Mutating a minibinder against an HPr family phosphocarrier protein

The target was an HPr family phosphocarrier protein from Planctomycetota: MTADTLRQTVTITNPQGFHMRPMAAFVEAARLFPGCTVTVTRSGMVPVDGKSMLSLMGLVAVQGAEVLLEVSGPGAGEALSALVHVFHRNFDEE

The starting minibinder was: SDAEFKRLLDEAAPFPDTPDEMEREYRAALRRLLREGIISRRQYRRGRRFVRRLARKLRRAARAAQ

Backbone model:
Amino acid sequence: MTADTLRQTVTITNPQGFHMRPMAAFVEAARLFPGCTVTVTRSGMVPVDGKSMLSLMGLVAVQGAEVLLEVSGPGAGEALSALVHVFHRNFDEE
Amino acid sequence: SDAEFKRLLDEAAPFPDTPDEMEREYRAALRRLLREGIISRRQYRRGRRFVRRLARKLRRAARAAQ
């Protein structure tokens, strides 16, 4: 039996990129699922911890960047949905 | 380790809104950790350089977006 990891790519669409306001919302949402592992990968970089503000800041994900969200653990589907929603909600507000 | 150091900073500072605020808040957090004896002066200097480098990276990205 293999561990199930759910994956989804999101594209950063807003002009300011994945800046600190949506990033903080993402971290807060990810931390609501303590049993889940959340990793974020920008193309060409090593995966980083999606529950770490410092690690996410290091991605420097500008407009047009694609990031891969990977979630595993109990409730991974709900966690992934919440995290994708953070992107959609925060980018619509910019 | 780098991972543990990042965890300490993530827990010690509020989430910043801008690169300037990030540099300011994380420098203040590093000073508190040094004062409380949680990190050494060597770790403090490493952290100051790390935070400054990250802030520069973030400012550069923000300028390119304009």
């Amino acid at each position: 039996m293999t561990a199930d990891t759910l994956r989804q790519t999101v594209t950063i669409t807003n002009p300011q990129g994945f800046h600190m306001r949506p990033m903080a919302a993402f971290v807060e949402a990810a931390r609501l699922f303590p049993g889940c592992t959340v990793t974020v990968t920008r193309s060409g970089m090593v995966p980083v911890d999606g529950k770490s503000m410092l690690s996410l800041m290091g991605l420097v994900a500008v407009q047009g960047a694609e990031v891969l969200l990977e979630v595993s653990g109990p409730g991974a589907g709900e966690a992934l949905s919440a995290l994708v929603h953070v992107f959609h909600r925060n980018f619509d507000e910019e | 380790s780098d991972a543990e150091f990042k965890r300490l900073l993530d827990e010690a500072a509020p989430f910043p809104d801008t690169p300037d605020e990030m540099e300011r808040e994380y420098r203040a957090a590093l000073r508190r950790l040094l004062r409380e004896g949680i990190i050494s002066r060597r770790q403090y200097r490493r952290g100051r350089r790390f935070v400054r480098r990250l802030a520069r990276k973030l400012r550069r990205a923000a300028r390119a977006a304009q």

All structures and binding effects here were computed rather than measured, so they may be mistaken.

The first mutant changed binder proline 19 to phenylalanine. The proline opened helix 2 and rested against the target's Met20. This mutation was predicted to diminish binding relative to the parent, meaning the best design so far, and was dropped. Phe19 still met Met20, and new contacts appeared elsewhere, including a salt bridge from binder Asp17 to target Arg21, but binder Pro16 lost Met20. Proline suits the first turn of a helix, so its rigidity may have been worth more than a bigger side chain.

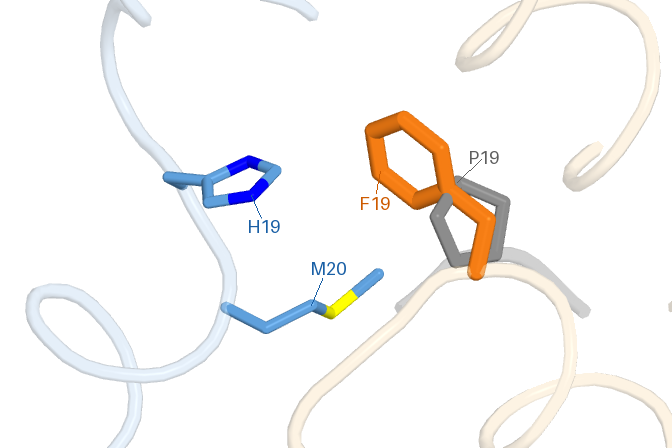
Proline 19 to phenylalanine near target His19 and Met20, with the old side chain gray, the new one orange and target residues blue. These views use one predicted model apiece and draw its polar contacts as dashes; the text goes by what most predictions agree on, which may be fewer bonds.

Next came threonine 18 to serine, in the binder loop just before helix 2, where the threonine only grazed target Met20. The change was predicted to boost binding, and this mutant became the parent. Ser18 was just as peripheral, and binder Pro19 eased away from Met20, so the contacts did not explain the gain. Either residue can cap a helix, and perhaps the smaller one suited this turn better.

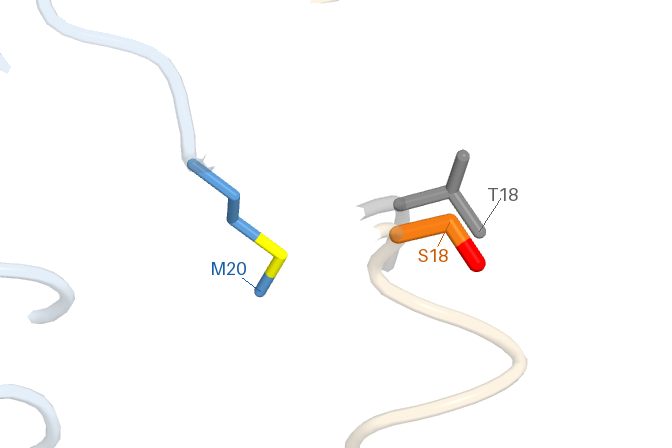
Threonine 18 to serine, beside target Met20.

A double mutant combined tyrosine 26 to aspartate with leucine 54 to isoleucine. Binder Tyr26, in helix 2, lay against target Leu54 and Met57, while the binder's own Leu54, in helix 3, also touched Met57. Together they were predicted to diminish binding sharply, and the parent was kept. The complex could not be modelled reliably. A charge against greasy residues is costly, and beta-branched isoleucine is less comfortable in a helix than leucine, so either could have been responsible.

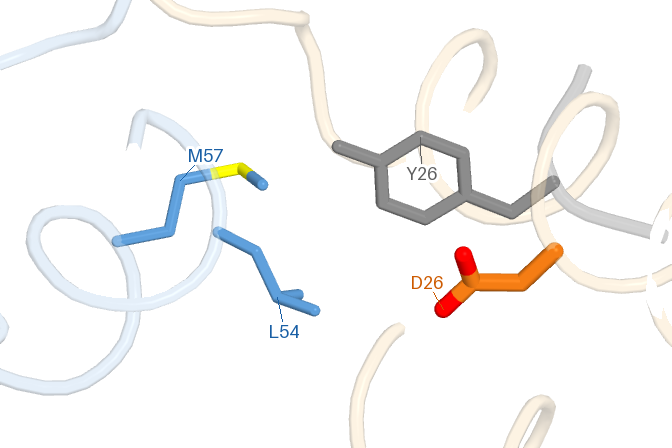
Tyrosine 26 to aspartate, laid onto the parent's pose, with target Leu54 and Met57.

Another mutant changed only tyrosine 26 to glutamine, replacing the ring that covered target Leu54 and Met57. It too was predicted to diminish binding, though less severely, and was discarded. Gln26 reached Leu54 but not Met57, while binder Lys6 lost target Leu54 and binder Met22 lost target Met20. A slim polar side chain probably covered this hydrophobic patch less well.

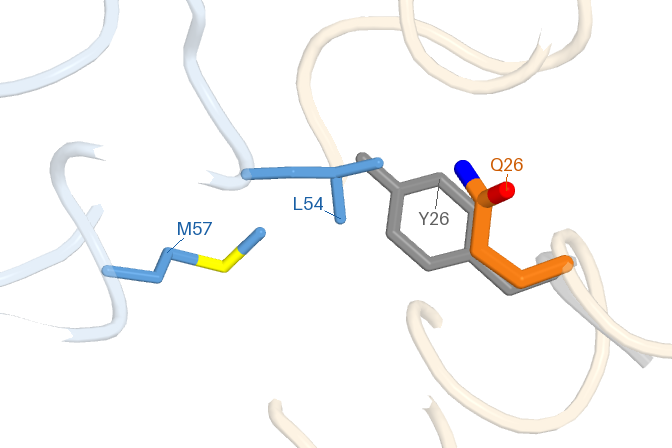
Tyrosine 26 to glutamine, facing target Leu54 and Met57.

Binder leucine 54 to phenylalanine enlarged the helix 3 residue that touched target Met57. The predicted effect was to diminish binding greatly, leaving the parent in place. No trustworthy arrangement of the two proteins emerged. The ring may have been too bulky, and since the isoleucine double mutant had also fared badly, this spot possibly needed leucine's particular shape.

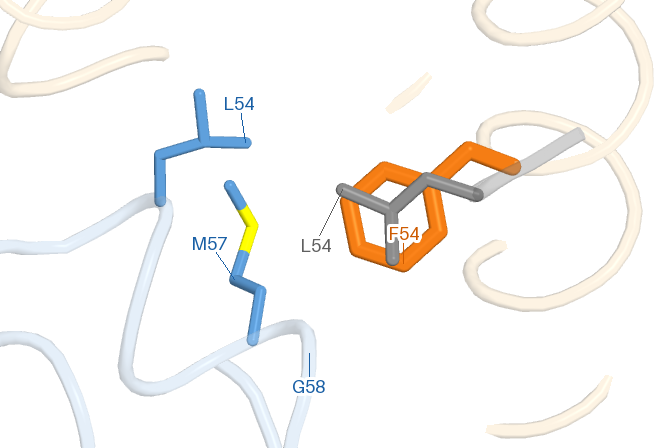
Binder leucine 54 to phenylalanine, with target Leu54, Met57 and Gly58.

Back in the binder's loop, aspartate 17 to glutamine altered a residue that just brushed target Met20. This was predicted to diminish binding, so the aspartate stayed. Gln17 skimmed target Met20, Arg21 and Ala24 without settling on any, although binder Pro19 regained Met20. Removing a negative charge near Arg21 may have cost some attraction.

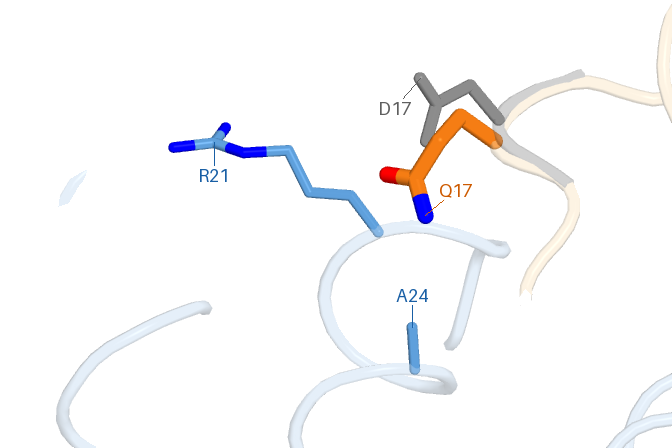
Aspartate 17 to glutamine, near target Arg21 and Ala24.

Phenylalanine 15 to lysine replaced a loop residue whose ring lay across Ala24, Val27 and Glu28 on a target helix. The lysine was predicted to diminish binding and was not kept. It formed a salt bridge with Glu28, but gave up the nonpolar contacts and brought its charge close to target Arg31. An exposed ion pair beside a like charge was probably poor compensation for the ring.

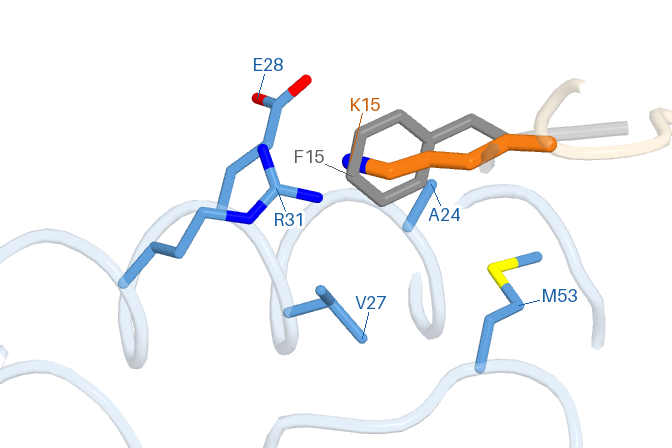
Phenylalanine 15 to lysine, with target Ala24, Val27, Glu28, Arg31 and Met53.

Phenylalanine 15 to valine tested a small hydrophobic residue in place of that same ring. Again the mutation was predicted to diminish binding, and Phe15 remained. Val15 touched target Ala24 and Met53 but fell short of Val27 and Glu28, while binder Pro19 recovered Met20. Taken with the lysine, this suggested that the site wanted a broad nonpolar surface.

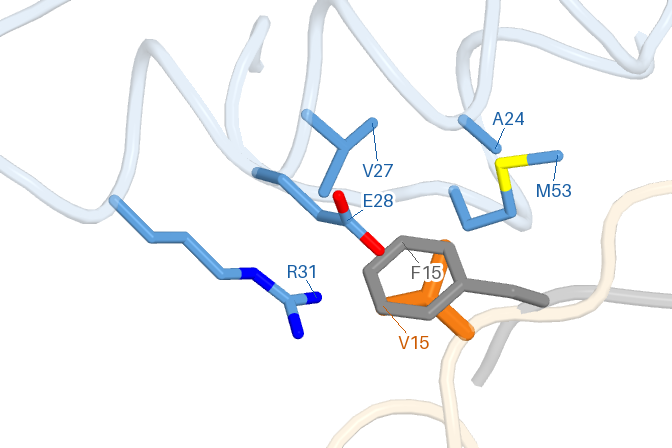
Phenylalanine 15 to valine, with target Ala24, Val27, Glu28, Arg31 and Met53.

In binder helix 3, lysine 57 to leucine changed a side chain that leaned on Val60 in a target loop. Leucine was predicted to diminish binding, so it was set aside. It made only glancing contact with Val60. Although leucine is more hydrophobic, lysine's longer carbon chain apparently reached the valine better.

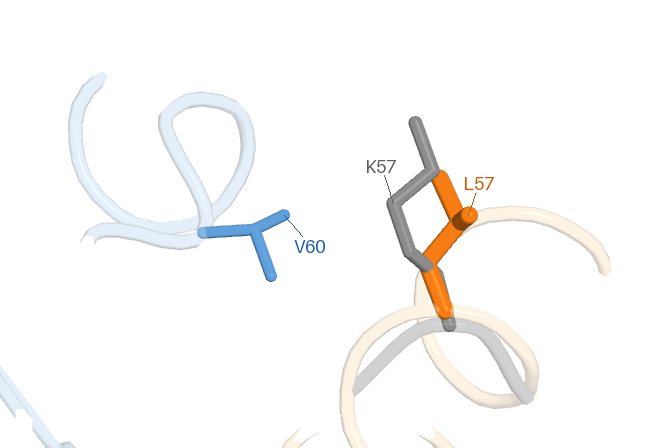
Lysine 57 to leucine, next to target Val60.

Tyrosine 26 to phenylalanine removed just the hydroxyl from the binder ring that sat on target Leu54 and Met57. Even this was predicted to diminish binding, and the tyrosine was retained. Phe26 kept both contacts, which left the loss unexplained. The hydroxyl may have helped position the ring or suited a partly exposed edge.

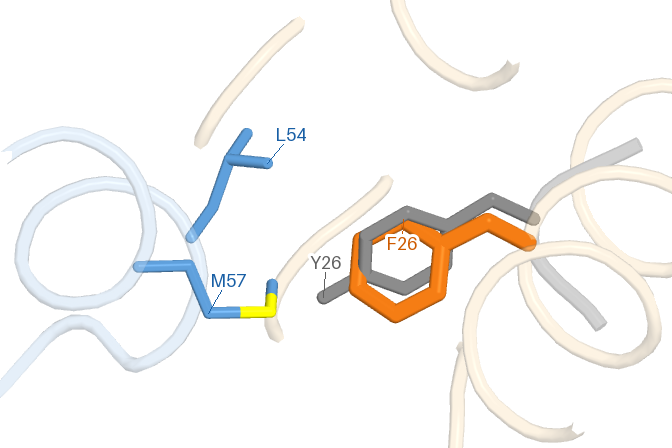
Tyrosine 26 to phenylalanine, against target Leu54 and Met57.

The next mutant carried proline 19 to isoleucine, at a binder position that now only skirted target Met20. It was predicted to diminish binding and went no further. Ile19 was no more engaged, though binder Asp10 picked up target Met53. As with phenylalanine here, the likely cost was losing a proline that organized the start of helix 2.

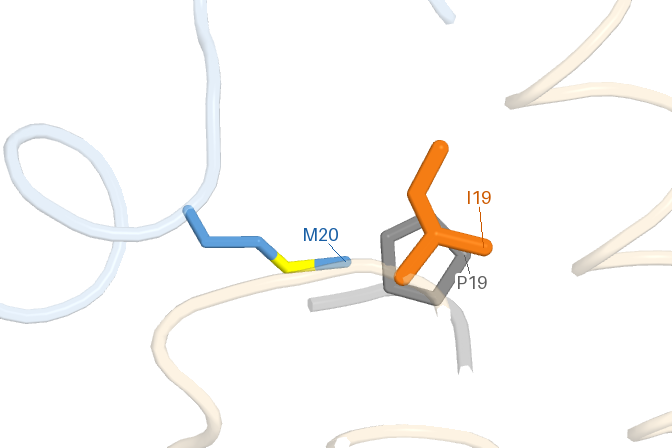
Proline 19 to isoleucine, beside target Met20.

Lysine 6 to glutamate reversed the charge of a binder helix 1 residue lying along target Leu54. The reversal was predicted to diminish binding, and the parent stood. Glu6 still touched Leu54, so no lost contact accounted for the result. Its shorter nonpolar stem may have covered the leucine less fully, and the target's overall negative charge may also have favored lysine.

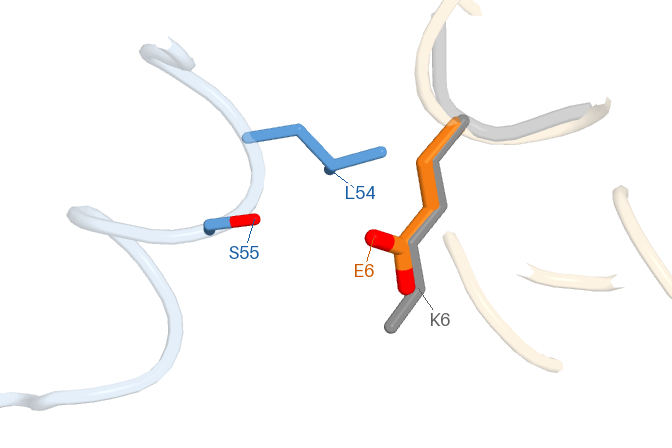
Lysine 6 to glutamate, with target Leu54 and Ser55.

One turn along that helix, leucine 9 to asparagine changed another binder residue in contact with target Leu54. This mutation was predicted to diminish binding drastically and was rejected. The binder could no longer be placed on the target with any certainty. Asparagine is polar and a poor helix former, so it could have disturbed both the pocket around Leu54 and helix 1 itself.

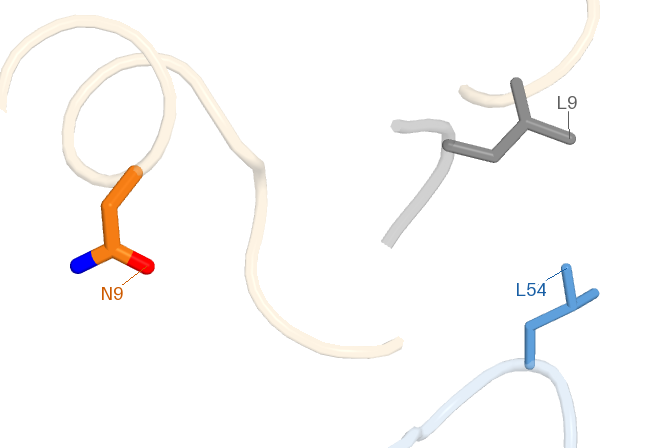
Leucine 9 to asparagine, laid onto the parent's pose, with target Leu54.

Lysine 6 to alanine was then paired with leucine 8 to alanine. In the binder's first helix, Lys6 touched target Leu54, whereas Leu8 had no consistent contact with the target. The pair was predicted to diminish binding, so neither was kept. Ala6 still met Leu54 and Ala8 stayed out of the interface. Elsewhere, binder Phe15 lost target Glu28 and binder Pro19 regained Met20. Less cover for Leu54 would fit the glutamate result, but losing Leu8 might equally have loosened the binder's own fold.

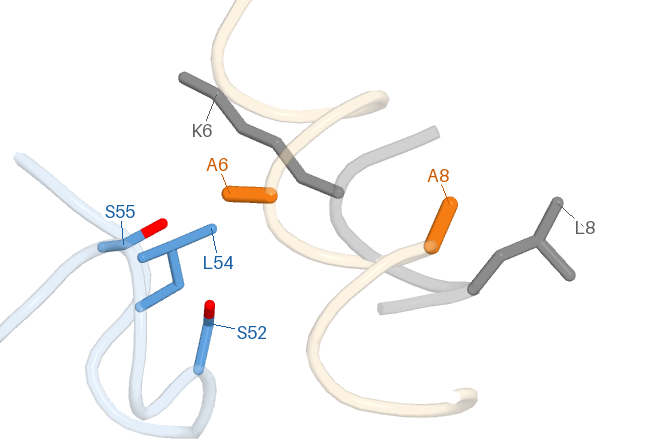
Lysine 6 to alanine and leucine 8 to alanine, with target Ser52, Leu54 and Ser55.

Another double mutant joined methionine 22 to phenylalanine with lysine 57 to arginine. Binder Met22, in helix 2, bridged target Met20 and Met57, and binder Lys57 rested on target Val60. This combination was predicted to boost binding, and both mutations passed into the new parent. Phe22 traded Met20 for target Leu54 while holding Met57. Arg57 kept Val60 and added a hydrogen bond to the backbone of target Gly58, which binder Leu54 now touched as well. A ring on the central hydrophobic patch and a longer polar reach at its edge were both plausible benefits, but neither mutation was tried alone.

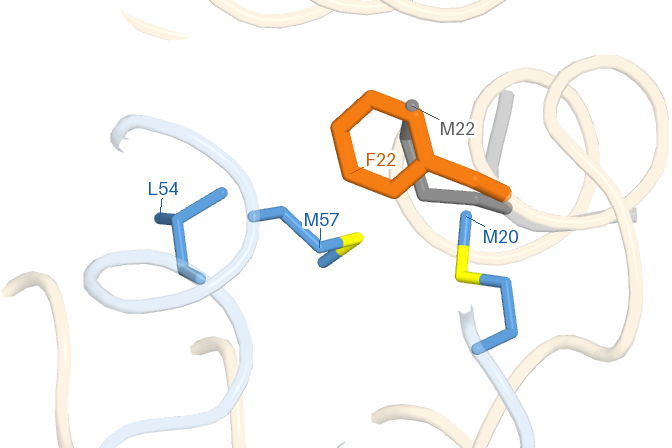
Methionine 22 to phenylalanine, with target Met20, Leu54 and Met57.

On this parent, aspartate 17 to leucine replaced a binder loop residue in light contact with target Met20 and Arg21. It was predicted to diminish binding by a wide margin, and Asp17 stayed. The modelled complex was too uncertain to read contacts from. Both replacements here removed a charge near Arg21, as well as a short polar side chain that may have steadied the loop. A greasy residue was presumably the worse substitute.

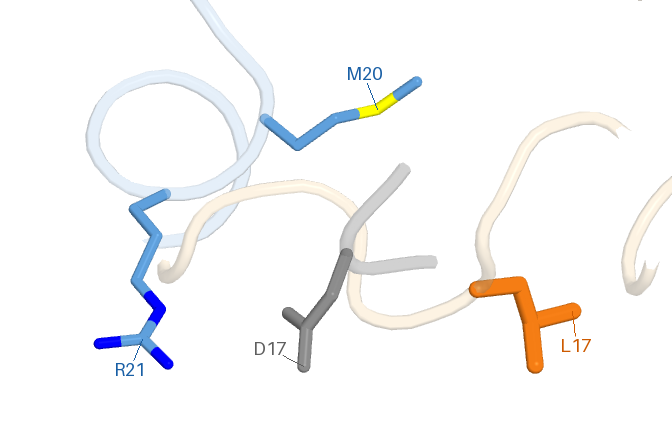
Aspartate 17 to leucine, laid onto the parent's pose, with target Met20 and Arg21.

Arginine 57 to asparagine shortened the binder side chain that touched target Val60 and hydrogen bonded to the Gly58 backbone. The shorter residue was predicted to diminish binding and was not adopted. Asn57 lost the hydrogen bond and hardly reached Val60. This echoed the leucine result and suggested a need for length, positive charge or both.

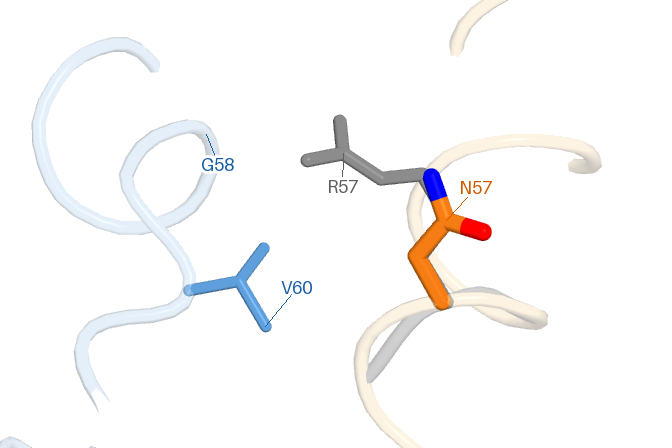
Arginine 57 to asparagine, near target Gly58 and Val60.

Phenylalanine 50 to tyrosine added a hydroxyl to a ring in binder helix 3 that pressed against target Leu54. The addition was predicted to boost binding, and it was kept. Tyr50 held the same contact without any evident new hydrogen bond, so the reason was unclear. As at position 26, a ring with a polar tip may have suited the boundary between the hydrophobic patch and water.

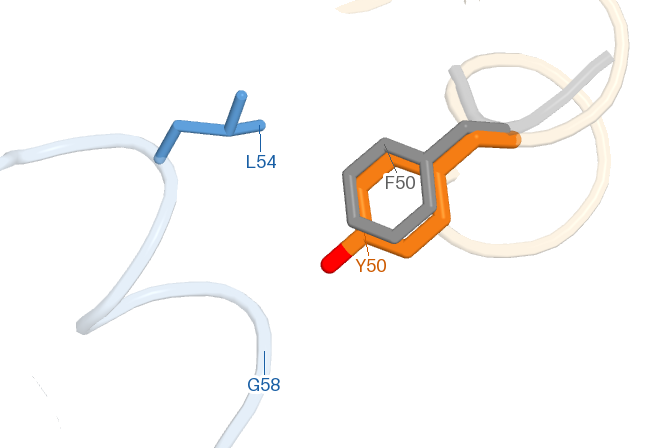
Phenylalanine 50 to tyrosine, with target Leu54 and Gly58.

That mutant was the best overall, carrying threonine 18 to serine, methionine 22 to phenylalanine, phenylalanine 50 to tyrosine and lysine 57 to arginine. Its interface was modelled with confidence, and the mutations together were predicted to boost binding greatly over the starting design.

Its sequence was: SDAEFKRLLDEAAPFPDSPDEFEREYRAALRRLLREGIISRRQYRRGRRYVRRLARRLRRAARAAQ

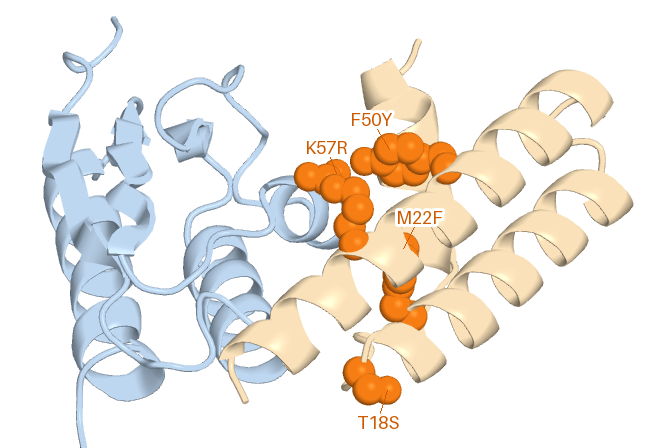
The final complex, with the target pale blue, the binder pale orange and the side chains that differ from the start as orange spheres.

Overall, the predictions favored a close hydrophobic enclosure of target Leu54 and Met57. Binder Lys6, Leu9, Phe22, Tyr26 and Tyr50 surrounded Leu54, while Phe22, Tyr26 and the binder's Leu54 and Leu58 covered Met57. Tyrosine was preferred to phenylalanine at both 26 and 50. Binder Asp10 hydrogen bonded to target Ser52 and the backbone of Met53 and Leu54, and binder Pro16 touched target Met20, Met53 and Met57, though neither was tested by mutation.

Around that center, the predictions favored a large ring at binder position 15 for target Ala24, Val27, Glu28 and Met53, and aspartate, serine and proline at 17 to 19. Position 57 did best with a long, basic side chain reaching target Val60, although the Gly58 hydrogen bond was not evident in the final model. The changes to avoid were polar residues in place of Leu9, Phe15 or Tyr26, extra bulk at binder position 54, shorter side chains at 6, 15 or 57, and hydrophobic replacements for Asp17 or Pro19.